# Side-chain substitutions in a minibinder against Leptospira VapC

Target, the ribonuclease VapC from Leptospira: MKLLVDTSVWSEALRRKGKTLKSEETFLYQIIQTEDDISVTGIILQEILTGIREPKIFSEIEEQFRYFTFLSPSERDHIEAAKLRNALSKKGIVLATIDALIAQLAITYNLILATYDNDFLRLSGITKLKTLNFEDYKKSKRKRNID

Starting minibinder, 67 residues: MPTPRQRARAARRFHRRHGGRLTMEELAAYVARHFGLPDPLTPRQKSAVAGMMILARMRGEDNEDDQ

The site combined a largely helical, hydrophobic surface of the target (including Leu14, Ile32, Ile61, Phe65 and Phe68) with polar neighbours such as Gln33, Glu35 and Glu60, and the tyrosines Tyr29 and Tyr67. Helix 3 of the binder lay across this surface, while helix 1 approached Tyr29, Gln33 and Glu35, and helix 2 reached Tyr67. All structures, and all gains, losses and ties in binding, were computed rather than measured.

Substitutions refer to the binder. Each mutant was built on and compared with the current lead, initially the starting design.

## The binder loop and the middle of helix 3

P38D improved the modelled interface and became the current lead. Neither proline nor aspartate at this loop position held a contact with the target. Elsewhere, the backbone of binder Arg5 gained a hydrogen bond to target Gln33, and binder Met53 drew away from target Gln64. The benefit was presumably indirect, and the contacts did not explain it.

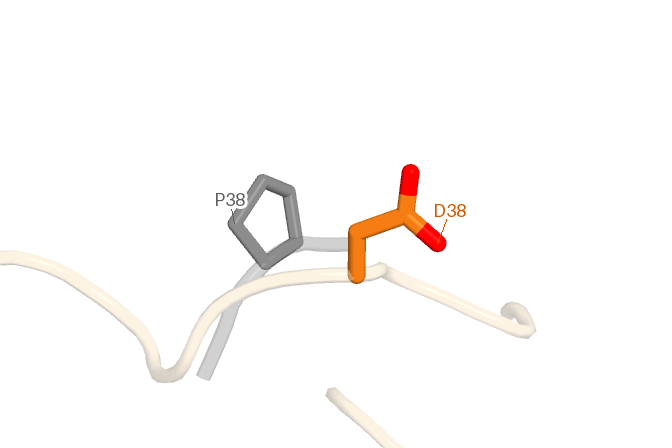
P38D, with the old side chain in gray and the new one in orange; target residues, blue in the close-ups, are too distant to appear here. Here and below, any dashes link polar atoms that lie close in one sampled model; the text follows the consensus of the predictions, so the two can differ.

With I54Q, predicted binding was greatly reduced, and the mutant could not be placed reliably on the target. Ile54, in helix 3, had nestled among target Leu14, Ile61, Gln64, Phe65 and Phe68. Burying an amide in such a nonpolar pocket would probably cost hydration with little in return.

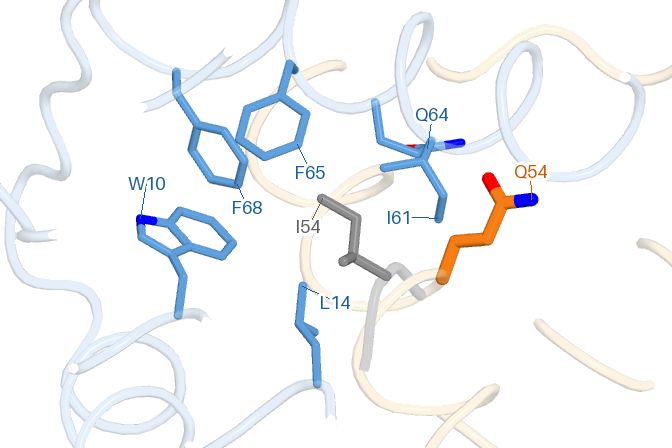
I54Q laid onto the earlier design's pose, with target Trp10, Leu14, Ile61, Gln64, Phe65 and Phe68.

Predicted affinity also decreased sharply with L55Q. The leucine had rested against target Ala13, Tyr29 and Ile32. Glutamine lay against Ala13 and Ser23 and formed hydrogen bonds to Thr26 and the Ala13 backbone, but left Tyr29 and Ile32. Binder Pro4 also lost its hold on the target. The new polar bonds apparently could not replace the hydrophobic fit.

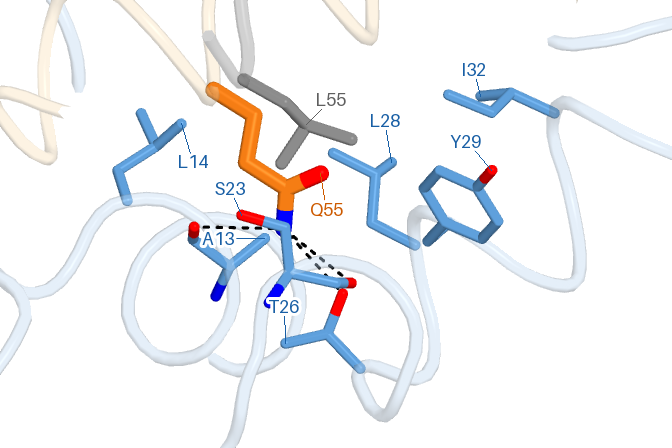
L55Q with target Ala13, Leu14, Ser23, Thr26, Leu28, Tyr29 and Ile32.

## Helix 1 and the patch around Tyr29

R7F was expected to be a weaker binder. Arg7, in helix 1, had formed a salt bridge with target Glu35, whereas phenylalanine found no lasting partner. The binder settled in a different position, and its Arg5 backbone lost the bond to target Gln33. An aromatic ring may have suited this polar edge poorly.

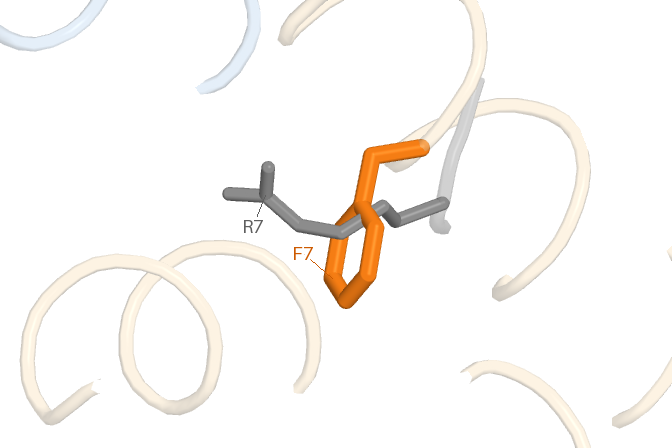
R7F, with the old binder laid onto the new pose and no target residue near enough to draw.

Computed binding went down with P4M. Near the start of helix 1, proline had touched target Gln33 and Glu35; methionine kept only Glu35. The neighbouring Arg5 backbone bond and Arg7 salt bridge both disappeared. The compact, rigid proline ring probably helped seat this end of the helix.

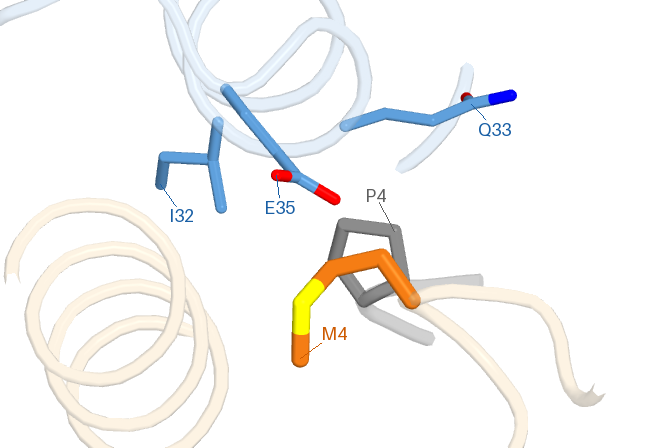
P4M with target Ile32, Gln33 and Glu35.

The modelled interface deteriorated severely with R7P. Proline made no stable contact in place of the salt bridge to target Glu35, and target Gln33 lost both its contact with binder Pro4 and its bond to the Arg5 backbone. Besides being nonpolar, proline lacks a backbone NH and may have distorted the helix.

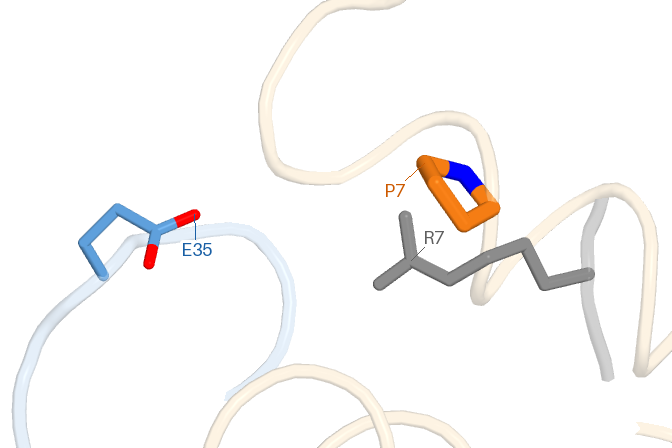
R7P with target Glu35.

L55F reduced predicted binding. The ring kept leucine's contacts with target Ala13 and Tyr29 and extended to Ser23, Thr26 and Leu28, but lost Ile32. Touching more of the target was therefore no advantage, perhaps because a flat ring fitted this space less well than a branched aliphatic chain.

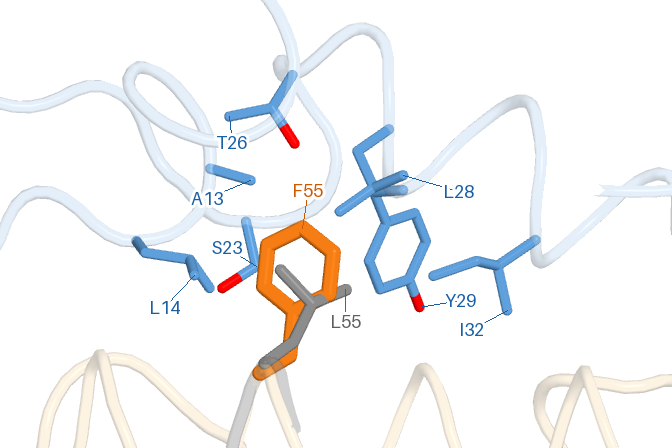
L55F with target Ala13, Leu14, Ser23, Thr26, Leu28, Tyr29 and Ile32.

For L55Y, predicted affinity likewise decreased. Tyrosine retained target Ala13, Tyr29 and Ile32, reached Ser23 and Leu28, and hydrogen-bonded to Thr26, while binder Arg59 lost its contact with Ser23. Since keeping Ile32 was not enough, the three substitutions together suggested a preference for leucine's size and shape as well as its hydrophobicity.

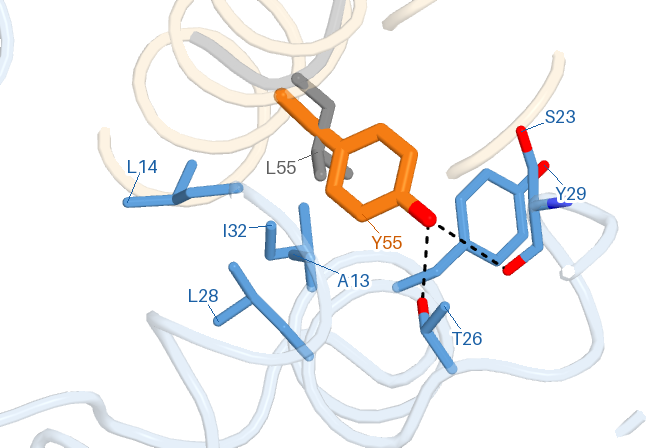
L55Y with target Ala13, Leu14, Ser23, Thr26, Leu28, Tyr29 and Ile32.

R7M was expected to bind much more weakly. Methionine is long and flexible like arginine, but it formed no lasting contact to replace the salt bridge with target Glu35. Binder Pro4 moved from target Gln33 toward Thr34, and the Arg5 backbone bond was lost. Length without a polar tip seemed insufficient here.

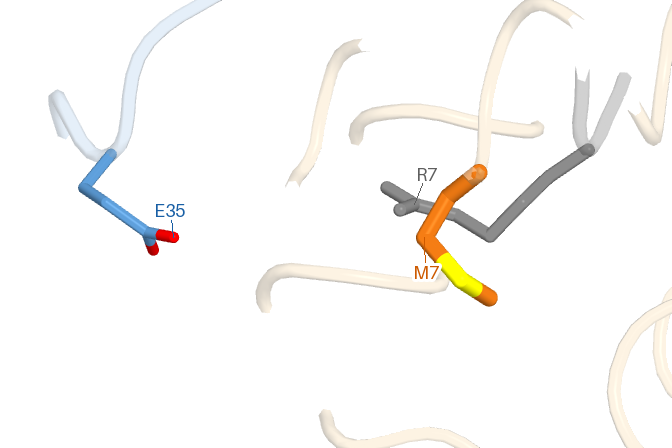
R7M with target Glu35.

## The surface around Glu35 and Phe68

Q45M made computed binding go down. Both glutamine and methionine at this helix 3 position only grazed target Glu35, so the local contacts gave no clear explanation. The visible losses lay in helix 1, where Pro4 left target Gln33 and Glu35 and the Arg5 backbone bond broke.

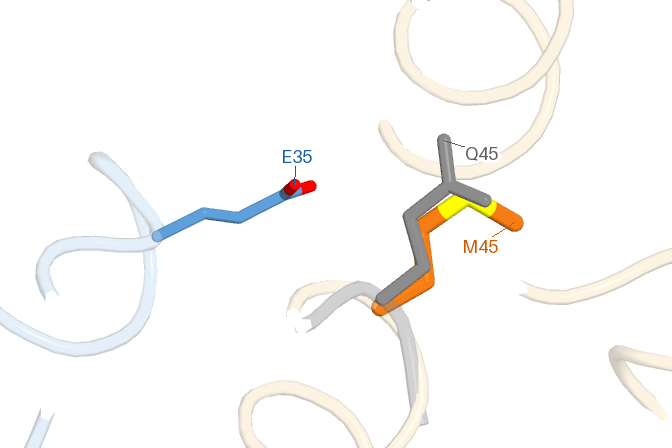
Q45M with target Glu35.

A large decrease in predicted affinity followed I54A. Alanine retained target Gln64 but could not reach Leu14, Ile61, Phe65 or Phe68. New hydrogen bonds from binder Arg59 and Glu61 to target Ser23 did not compensate. Taken with I54Q, this implied that the pocket needed both bulk and nonpolar character.

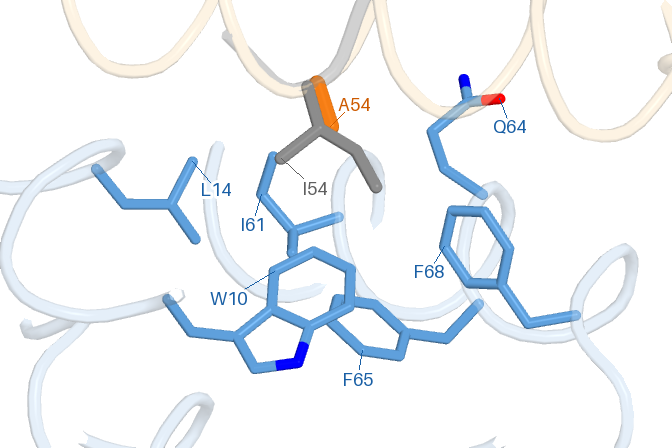
I54A with target Trp10, Leu14, Ile61, Gln64, Phe65 and Phe68.

With S47Y, the modelled interface deteriorated markedly. Ser47, in helix 3, had hydrogen-bonded to the backbone of target Tyr67 and touched Phe68. Tyrosine lay against both residues and reached the backbone of Asp36, Asp37 and Ile38 with new hydrogen bonds, but gave up the original one. A small hydroxyl side chain probably allowed a closer fit than the ring did.

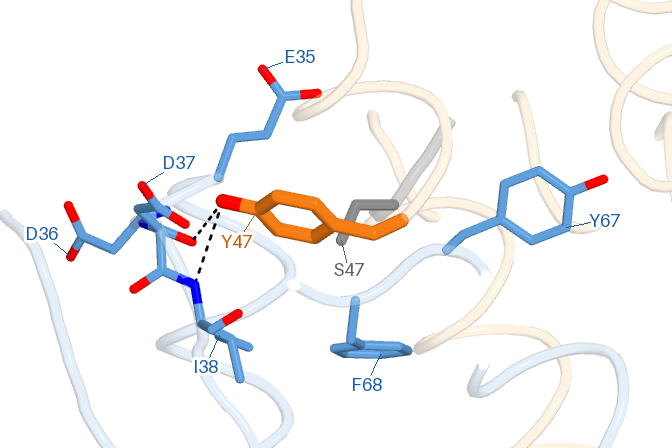
S47Y with target Glu35, Asp36, Asp37, Ile38, Tyr67 and Phe68.

Predicted binding was strongly reduced by P4D. Aspartate kept neither of proline's contacts with target Gln33 and Glu35, and the Arg5 backbone bond and Arg7 salt bridge were lost, as with P4M. Repulsion from Glu35 may have added to the cost of removing the ring.

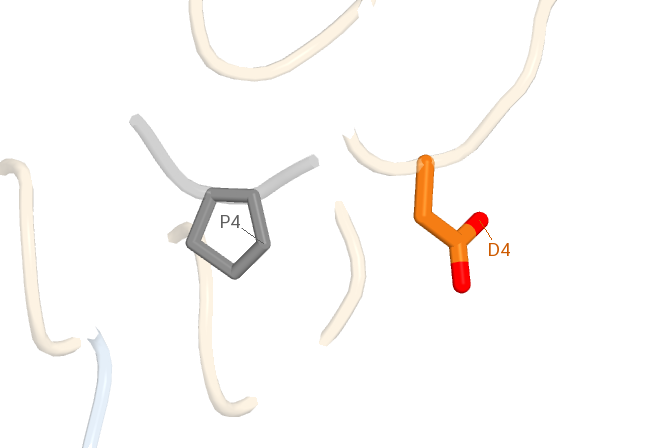
P4D, with the old binder laid onto the new pose and no target residue close enough to show.

## The Tyr29 and Tyr67 flanks

Predicted affinity increased with R5D, which became the current lead and carried P38D forward. In the preceding lead, Arg5 had engaged the target only through its backbone bond to Gln33. Aspartate preserved that bond, lay against target Tyr29 and hydrogen-bonded to it. A short carboxylate is a good partner for a tyrosine hydroxyl, and negative charge near the start of a helix may also have stabilized the binder.

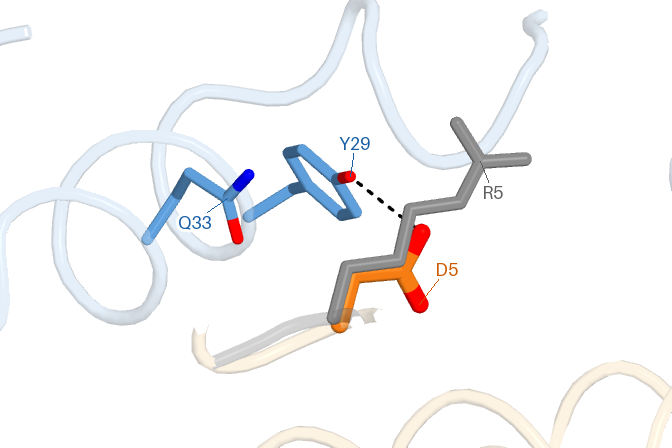
R5D with target Tyr29 and Gln33.

A28F was expected to be a stronger binder and replaced the current lead, with P38D+R5D retained. Ala28, in helix 2, had made no persistent contact, whereas phenylalanine reached target Tyr67. Binder Met24 also gained target Glu63 and Gln64, and Thr3 gained Gln33, although Ile54 lost Leu14. Pairing the aromatic rings plausibly drew helix 2 further into the interface.

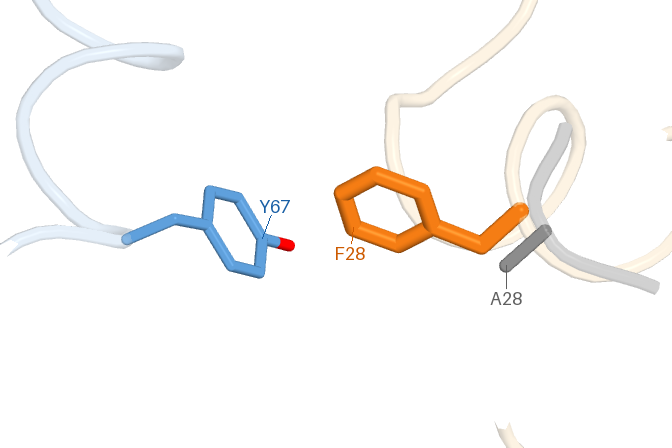
A28F with target Tyr67.

Computed binding went down when R7V was introduced. Valine offered no lasting contact in place of the salt bridge to target Glu35. The binder changed position, separating its Asp5 from target Tyr29 and its Thr3 from Gln33. This was another nonpolar residue at a polar edge, and its β-branching may also have disfavored the helix.

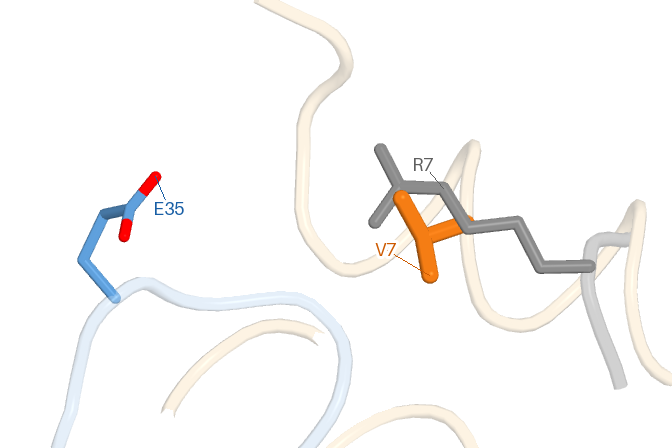
R7V with target Glu35.

## The end of helix 3 and the rim of the site

M58F left predicted binding essentially unchanged and was not adopted. Methionine had lain against target Leu14, Ile52 and Ile61. Phenylalanine kept these, added Ile48, and formed a hydrogen bond to Lys19 through its backbone. This hydrophobic recess appeared to accept either side chain without rewarding the extra bulk.

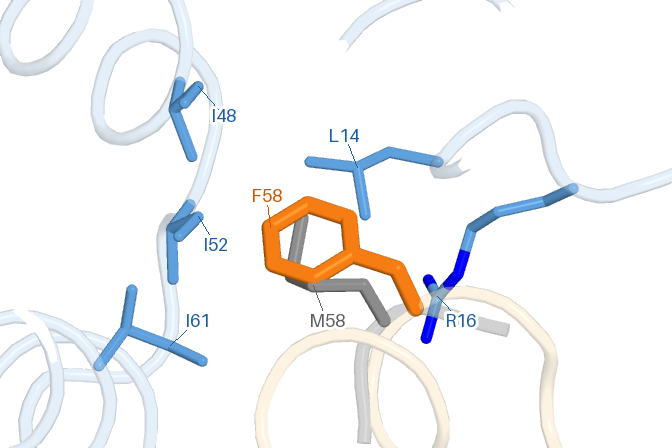
M58F with target Leu14, Arg16, Ile48, Ile52 and Ile61.

For M53F, predicted affinity was about the same, and the current lead was kept. Phenylalanine rested firmly on target Gln64, which methionine had only brushed. Binder Ile54 gained target Trp10 and Leu14, but Met24, Ser47 and Ala48 lost Glu63, Phe68 and Glu35, respectively. These changes may have offset one another.

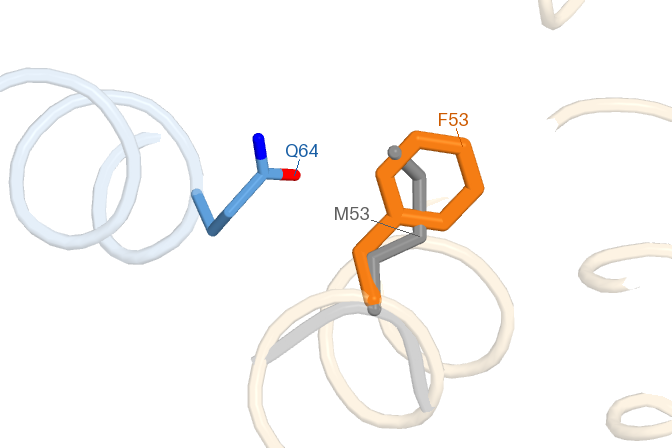
M53F with target Gln64.

R7Q had no appreciable effect on computed binding and was not carried forward. Glutamine lost the salt bridge to target Glu35 and made no stable contact of its own, while binder Arg44 came to lie against Glu35. The salt bridge was thus dispensable in this lead, and its loss alone was unlikely to explain the other position 7 mutants. Polarity and compatibility with the helix fitted the series better, although the phenylalanine, proline and methionine mutants had been built on an earlier lead.

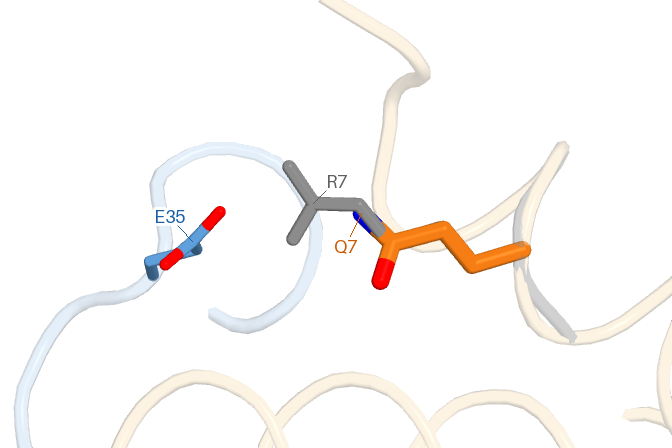
R7Q with target Glu35.

## The complete interface

The best design overall was P38D+R5D+A28F. Its interface was modelled with confidence, and its predicted binding was greatly improved over the starting design.

Final sequence: MPTPDQRARAARRFHRRHGGRLTMEELFAYVARHFGLDDPLTPRQKSAVAGMMILARMRGEDNEDDQ

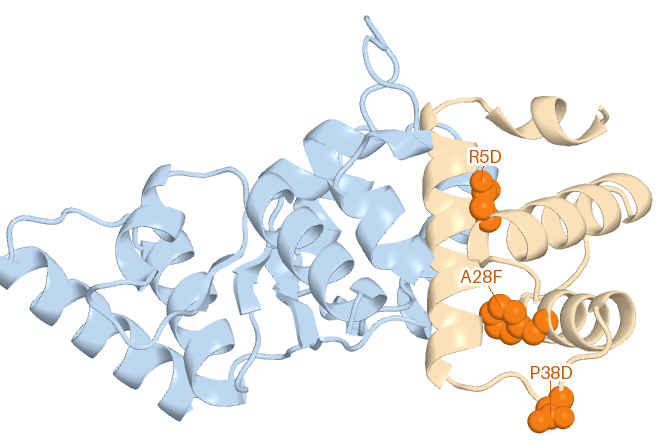
The final complex, with the target in pale blue, the binder in pale orange and the side chains that differ from the start as orange spheres.

## What the predictions favored at this site

The predictions favored a hydrophobic centre on binder helix 3: isoleucine at position 54 among target Ile61, Phe65 and Phe68, and leucine at 55 against Ala13 and Tyr29. Methionine and phenylalanine served about equally at 58, beside target Leu14 and Ile52, and at 53, beside Gln64. Position 47 favored the small serine bonded to the target Tyr67 backbone. Binder Arg57 paired with target Glu60, and Arg59 with the backbone of Ala13 and Leu21, but neither was varied.

On the flanks, the models favored proline at binder position 4 against target Gln33 and Glu35, aspartate at 5 for Tyr29, and phenylalanine at 28 for Tyr67. They also preferred a long polar residue at 7, glutamine over methionine at 45, and aspartate over proline at 38, away from the target.

The changes to avoid, by these predictions, were glutamine at 54 or 55, a smaller side chain at 54, aromatic rings at 47 or 55, replacement of Pro4, and nonpolar residues at 7. Extra contacts and hydrogen bonds did not by themselves raise predicted affinity; the direct gains came from reaching the target's flanking tyrosines while keeping the central side chains in place.